Reading a Tryptophan Loop: Side-Chain Changes in a Nanobody

One tryptophan, the only one in the target, sits on a loop beside a strand-built face. The target is the N-terminal domain of a bacterial ATP synthase F1 delta/epsilon subunit, part of the machine that makes ATP. The binder is a nanobody, which reaches its target through three loops, CDR1 to CDR3. Everything below is computed: a structure prediction model supplies the poses, and its interface score, not a laboratory assay, decides each outcome.

Target sequence: MKVTILNPKHVLFEGEAKNVFLPGDMAEFELMDYHAPIVSLLKPGNVIVDWKKKIPIKQGMVKFDNNECMILVEE
Starting nanobody sequence: QVQLQESGGGLVQAGGSLRLSCAASGSISSFYIMTWYRQAPGKQREWVATMRSSGGTDYASSVEGRFTLSRDNAKNTVYLQMNSLKPEDTAVYYCNLLSVRGDYWGQGTQVTVSS

Backbone model:
Amino acid sequence: MKVTILNPKHVLFEGEAKNVFLPGDMAEFELMDYHAPIVSLLKPGNVIVDWKKKIPIKQGMVKFDNNECMILVEE
Amino acid sequence: QVQLQESGGGLVQAGGSLRLSCAASGSISSFYIMTWYRQAPGKQREWVATMRSSGGTDYASSVEGRFTLSRDNAKNTVYLQMNSLKPEDTAVYYCNLLSVRGDYWGQGTQVTVSS
């Protein structure tokens, strides 16, 4: 899946990933290839890409659709 | 919060074995990465081995075939079985837990391998 992680000033991550773990506002969850469309708010925690890249966040949101994952965060 | 406690370090002769434990307590995520690092005096911290919550494992080339990860989910504990120990394995061994909730470290356990 294509993953893009942005804050208001910078691109924090852009590329292909096998999975992303997310601190969803209701529950922690994983996004993988061909996941159903979802929009979720993100609470403070870590976005973890491919079991290794950590992006600490204070808040954010994720939109997944058409095998594309867009994550907007505040660090 | 998560707290990590390493144990099982000690003094052992070259060729010997030790089993390290990393016990986690607190509110542990379903998704986590448990990693062992080591640091010898005057050297940079070195990655040793990683276990993912999925069960997948990876090892540094310097320890592959000698060290083995395992876990006990009922006790929230990851083990590092260290066989065929060498003097160059002497270090403080740290466990780390990375999750969506936080990034946590133990205090470390000393391993000393005499020649």

Residues are counted straight along each chain. The tryptophan is W51 of the target. In the starting model, binder residues I33 (CDR1) and R52 (CDR2) rest against it. F31 (CDR1) covers target residues F21, E28, F29 and E30. In CDR3, V100 nestles against F21, L22 and P23, S99 and V100 hold N46 through their backbones, and D103 forms a salt bridge with K54.

Each variant is compared with the parent, the best design so far. A change joins the parent only if the variant is predicted to be better.

1. Problem: Residue 54 of the binder is a small serine in CDR2, near W51. Suppose S54Y were present. Would this binder become a poorer binder of the target? Solution: No, a better one is predicted, and S54Y joins the parent. The serine makes only marginal contact with W51, while the tyrosine lies against it. A likely reason is that a broad aromatic ring offers the tryptophan much more surface than a serine can.

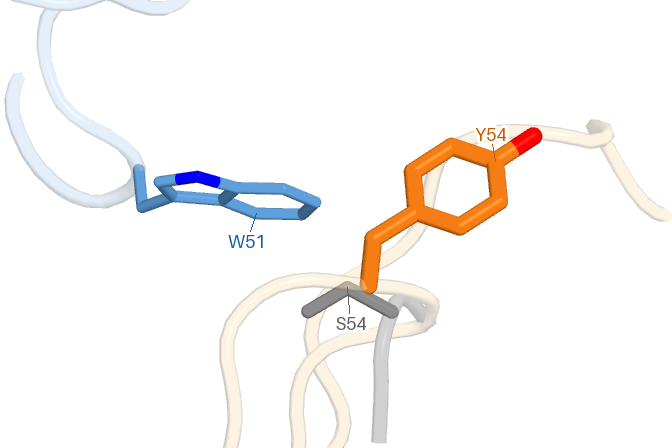
Close-up of S54Y, with target residue W51 drawn. Throughout, dashed lines are the polar contacts of just the one model drawn; the description keeps to bonds found in a majority of the models.

2. Problem: Two changes arrive together, F31Y in CDR1 and R52K in CDR2. When you have a moment, how does the F31Y + R52K variant compare with the parent in its affinity for the target? Solution: It is predicted to outperform the parent, and both changes are kept. Y31 still covers F21, E28 and F29 and now touches E30 too; K52 stays against W51, as R52 did. I33 gains F21 and I48, while Y54 loses its packing against W51. Tyrosine's hydroxyl may suit the acidic edge of this patch, but the pair cannot be credited separately.

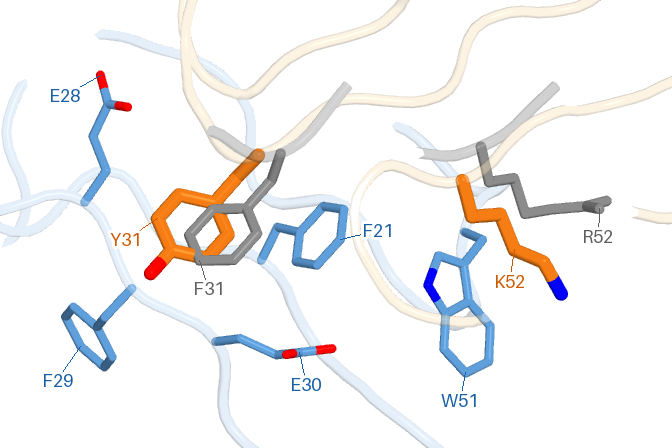
Close-up of F31Y and R52K, with target residues F21, E28, F29, E30 and W51 drawn.

3. Problem: I33 in CDR1 touches F21, I48 and W51 of the target. Is the I33L variant a weaker or stronger partner for the target? Solution: Weaker, the model suggests. L33 keeps W51 but loses F21 and I48. Both side chains are greasy and equal in size, so the difference probably lies in shape: leucine branches at a different point and seems to fill this pocket less well.

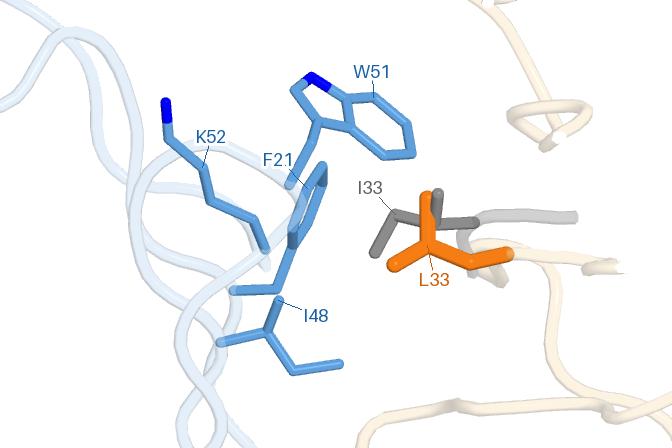
Close-up of I33L, with target residues F21, I48, W51 and K52 drawn.

4. Problem: Y31, in CDR1, lies over F21, E28, F29 and E30. Suppose Y31H were present. Would the nanobody become a poorer binder? Solution: Yes, a much poorer one by prediction. H31 keeps F21 and loses the other three. Histidine is also aromatic, but its ring is smaller and more polar, which may leave it unable to span the patch.

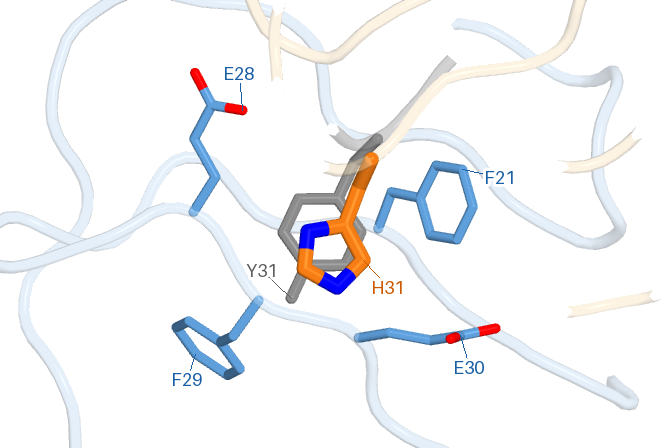
Close-up of Y31H, with target residues F21, E28, F29 and E30 drawn.

5. Problem: Two CDR2 changes come together, K52F and Y54S. In the parent, K52 rests against W51 and the backbone of Y54 hydrogen-bonds to it. How does the K52F + Y54S variant compare with the parent in affinity? Solution: It is predicted to fall far short. Neither new residue is placed with any confidence, so the contacts that this part of CDR2 made with W51 can no longer be relied on. An aromatic ring at 52 might have been expected to suit a tryptophan, but the model offers no support for that here. Which change does the harm cannot be told.

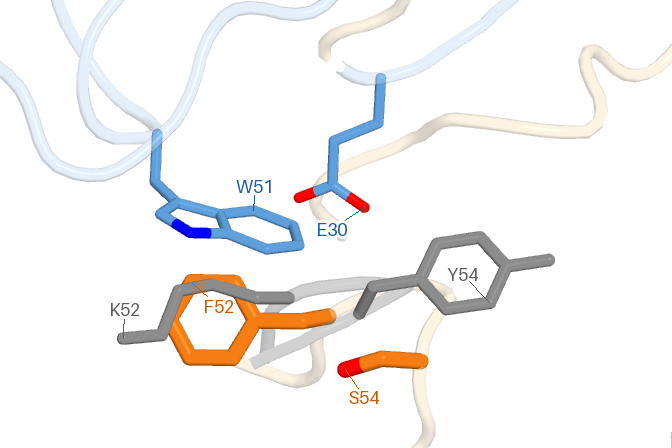
Close-up of K52F and Y54S, with target residues E30 and W51 drawn.

6. Problem: Now Y31N in CDR1 is joined by S99T in CDR3, where the backbone of S99 holds N46. Is the Y31N + S99T variant a weaker or stronger partner? Solution: Weaker, according to the prediction. T99 keeps the backbone bond to N46. N31 keeps only F21, giving up E28, F29 and E30, and I33 loses F21 and I48. Y54 regains W51, evidently without making up the loss. Asparagine is short and polar, so lost coverage at 31 is a plausible cause, though S99T may contribute.

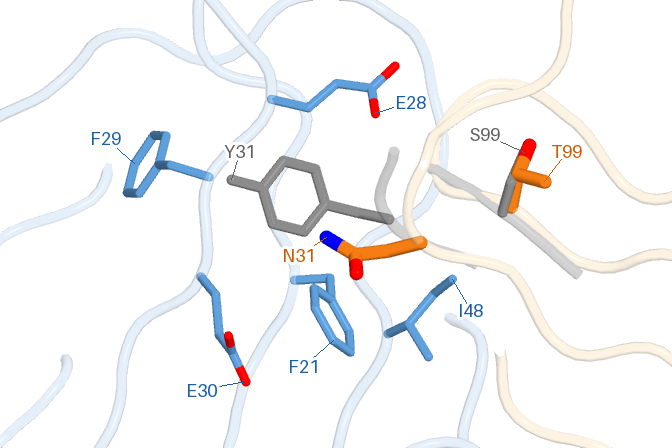
Close-up of Y31N and S99T, with target residues F21, E28, F29, E30 and I48 drawn.

7. Problem: Y31K places a positive charge near the target's acidic E28 and E30, while Y54D places a negative one in CDR2. Suppose both were present. Would binding become poorer? Solution: Yes, poorer is the prediction. K31 does form a salt bridge with E30, but of Y31's packing it keeps only F21. D54 has no steady contact, so the backbone bond to W51 goes, and S29 and R101 both lose E28. One new charge pair apparently does not repay the lost contacts; the two changes remain entangled.

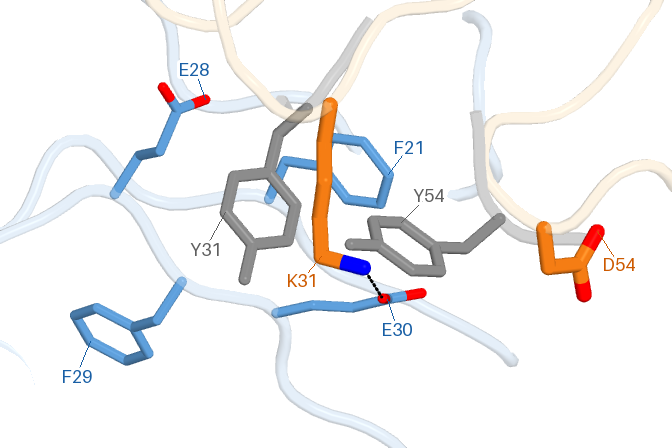
Close-up of Y31K and Y54D, with target residues F21, E28, F29 and E30 drawn.

8. Problem: Y31A trims the CDR1 tyrosine to a single methyl group. How does the Y31A variant compare with the parent in affinity? Solution: It is expected to fall short. A31 still touches F21 but not E28, F29 or E30, and I33 loses F21 and I48. Y54 moves in, touching F21 and E30 and hydrogen-bonding to E30. That partial repair seems insufficient, probably because alanine is too small to cover the patch.

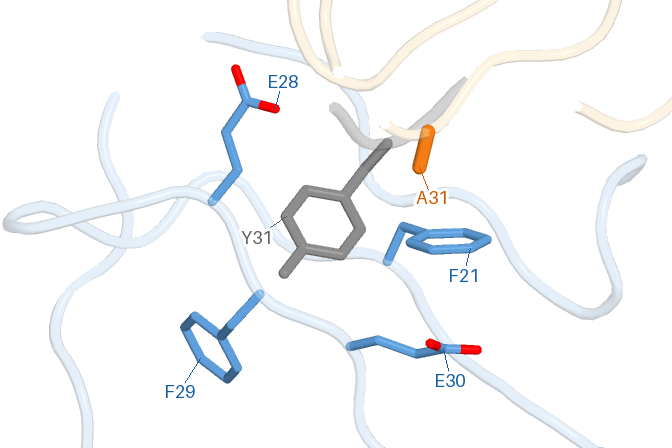
Close-up of Y31A, with target residues F21, E28, F29 and E30 drawn.

9. Problem: S99 sits in CDR3, its backbone bonded to N46. Is the S99H variant a weaker or stronger partner for the target? Solution: Much weaker, the model predicts. The backbone bond survives, since it does not depend on the side chain. Around it, however, Y31 loses F29, I33 loses F21 and R101 loses E28, while Y54 gains E30 and W51. Histidine is far bulkier than serine, and that bulk may push the neighbors out of place.

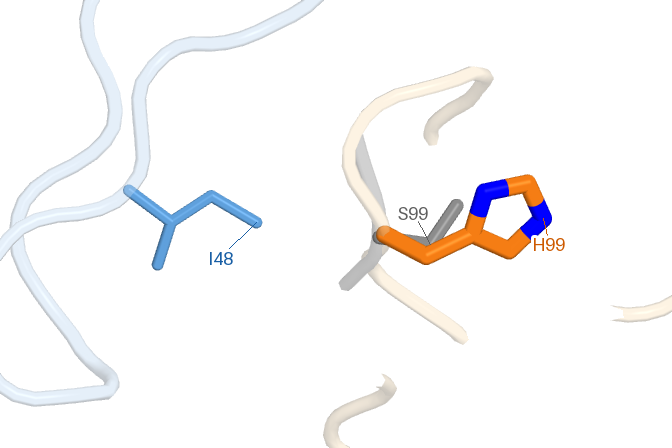
Close-up of S99H, with target residue I48 drawn.

10. Problem: Y32, beside Y31 in CDR1, only grazes F21. Suppose Y32N were present. Would this binder become a poorer one? Solution: No, a better one is predicted, and Y32N joins the parent. N32 grazes F21 just as lightly; the listed gain is that S53 in CDR2 now touches F21. That is a modest clue, and the contacts do not fully explain the result. A large aromatic ring at 32 is evidently not needed.

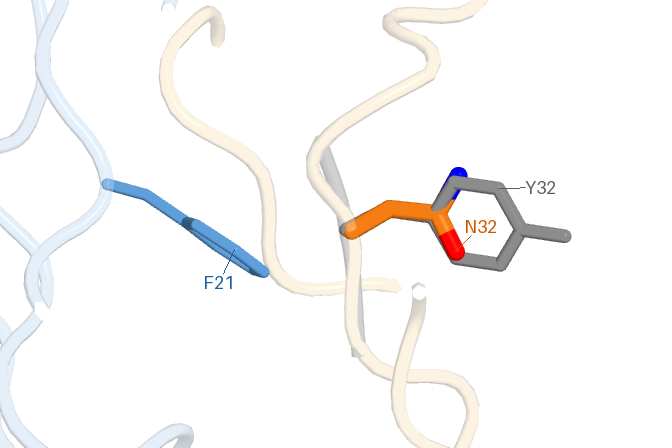
Close-up of Y32N, with target residue F21 drawn.

11. Problem: S30, in CDR1, lies at the edge of the interface near E28. How does the S30R variant compare with the parent in affinity? Solution: It is predicted to fall short. Despite its opposite charge, R30 comes no closer to E28 than the serine did. Meanwhile S53 loses both F21 and its backbone bond to W51. The long, charged side chain seems to bring bulk without finding a partner.

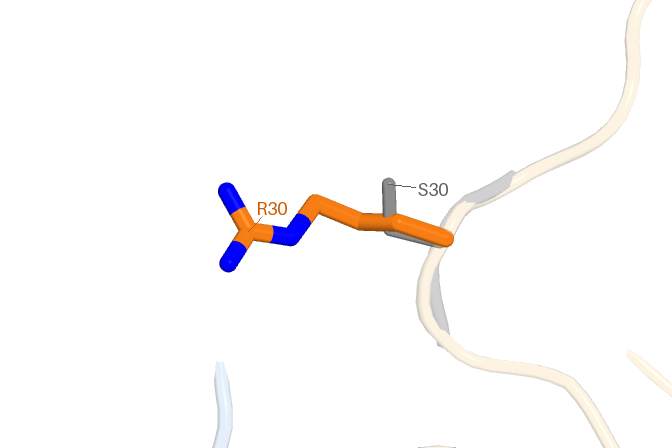
Close-up of S30R, with no target residue close enough to be drawn.

12. Problem: Y31L swaps the CDR1 tyrosine for a greasy side chain without a ring. Is this variant a weaker or stronger partner? Solution: Weaker, by prediction. L31 keeps F21, E28 and F29 but loses E30. S53 gives up F21 and its bond to W51, and R101 gives up E28, while L98 gains K52. Leucine lacks both the ring and the hydroxyl, which may matter beside acidic residues.

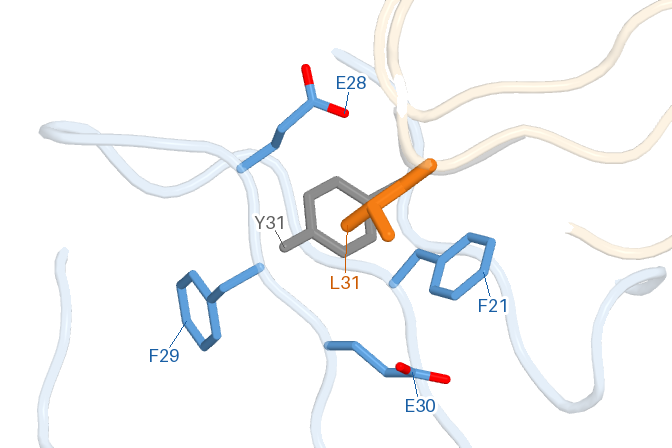
Close-up of Y31L, with target residues F21, E28, F29 and E30 drawn.

13. Problem: S53N in CDR2 comes with G102S in CDR3. S53 touches F21 and bonds W51 through its backbone; G102 only brushes N46. Suppose both changes were present. Would binding become poorer? Solution: Yes, much poorer is predicted. Yet N53 keeps F21 and still bonds W51, now through its side chain, and S102 brushes N46 as before. Y54 gains a bond to E30 and D103 touches K54, while R101 comes near the target's K43, a like charge. These contacts do not account for so large a drop, nor do they separate the two changes.

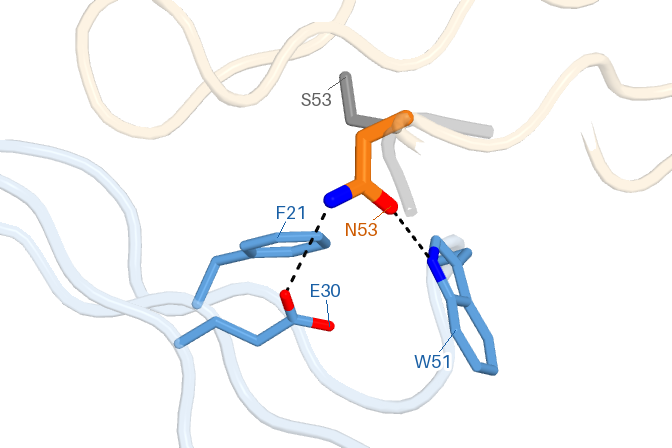
Close-up of S53N, with target residues F21, E30 and W51 drawn.

14. Problem: S53I and G55L put two greasy side chains into CDR2 near F21 and W51. How does the S53I + G55L variant compare with the parent? Solution: It is predicted to fall far short. I53 keeps F21 but loses the backbone bond to W51. L55 now lies against W51, and L98 gains K52. More greasy contact does not help here; perhaps the added bulk disturbs a loop built from small residues. The blame cannot be divided.

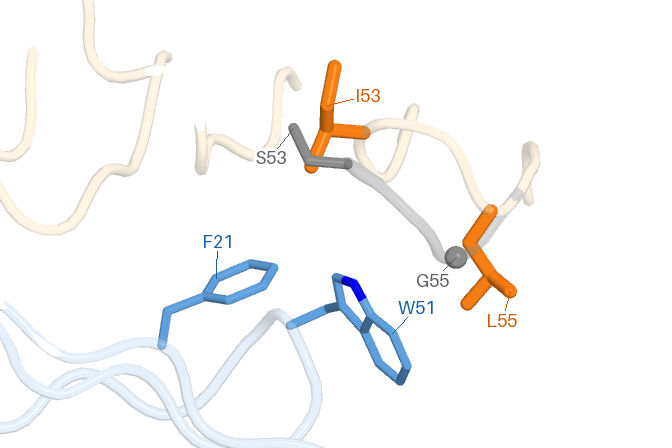
Close-up of S53I and G55L, with target residues F21 and W51 drawn.

15. Problem: K52R exchanges one positive CDR2 side chain for another. Is this variant a weaker or stronger partner for the target? Solution: Weaker, the prediction says. R52 still rests against W51, but S53 loses F21 and its backbone bond to W51. Charge is unchanged, so arginine's larger, flatter end group may be what fits less well.

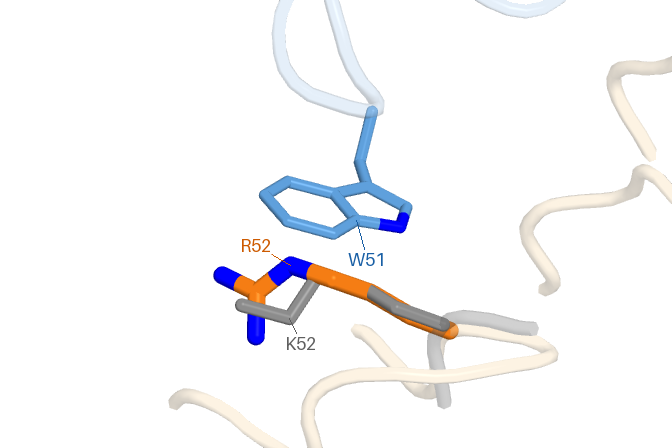
Close-up of K52R, with target residue W51 drawn.

16. Problem: Y31V puts a short, branched side chain at the CDR1 position facing F21, E28, F29 and E30. Suppose it were present. Would the nanobody become a poorer binder? Solution: Yes, a much poorer one is predicted. V31 keeps F21 and gains W51 but loses E28, F29 and E30. I33 loses F21 and I48, and S53 loses F21. Y54 gains E30 and W51, which does not compensate. Valine is probably too small to cover the patch, though the contacts do not show why it fares worse than alanine.

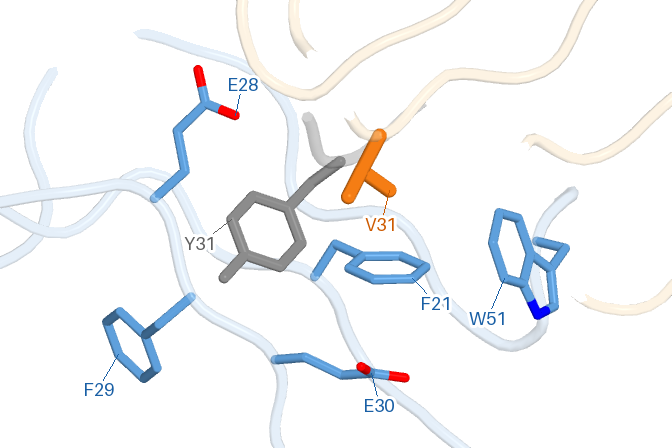
Close-up of Y31V, with target residues F21, E28, F29, E30 and W51 drawn.

The best design overall is therefore the parent that carries S54Y, F31Y, R52K and Y32N. It is predicted to be far better than the starting nanobody, with a confident modelled interface.

Final nanobody sequence: QVQLQESGGGLVQAGGSLRLSCAASGSISSYNIMTWYRQAPGKQREWVATMKSYGGTDYASSVEGRFTLSRDNAKNTVYLQMNSLKPEDTAVYYCNLLSVRGDYWGQGTQVTVSS

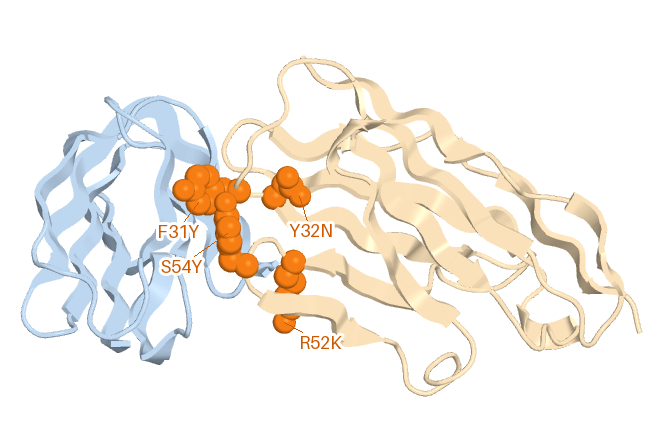
The whole final complex, with the target in pale blue, the binder in pale orange and the side chains that differ from the start as orange spheres.

What does this target want from a binder? The predictions favor a tyrosine at 31, spread over F21, E28, F29 and E30. Histidine, alanine, leucine and valine each do worse there alone, and asparagine and lysine do worse in company with other changes. At 33 they favor isoleucine, which reaches F21, I48 and W51, over leucine.

Around W51, lysine at 52 is favored over arginine. Tyrosine at 54 helped when it was introduced; its later replacements came paired with other changes, so they say less. Keep 53 and 55 small, with the caution that their changes were never tested alone. Position 32 can be a modest polar residue, and 30 is better left as serine than made arginine.

In CDR3, keep serine at 99 and avoid histidine. V100 against F21, L22 and P23, L98 against I48 and K54, R101 paired with E28, and D103 paired with K54 complete the modelled interface, but none of these four was varied. Above all, avoid trading tyrosine's broad coverage at 31 for a single new charge, and avoid adding bulk where the binder meets the target through its backbone.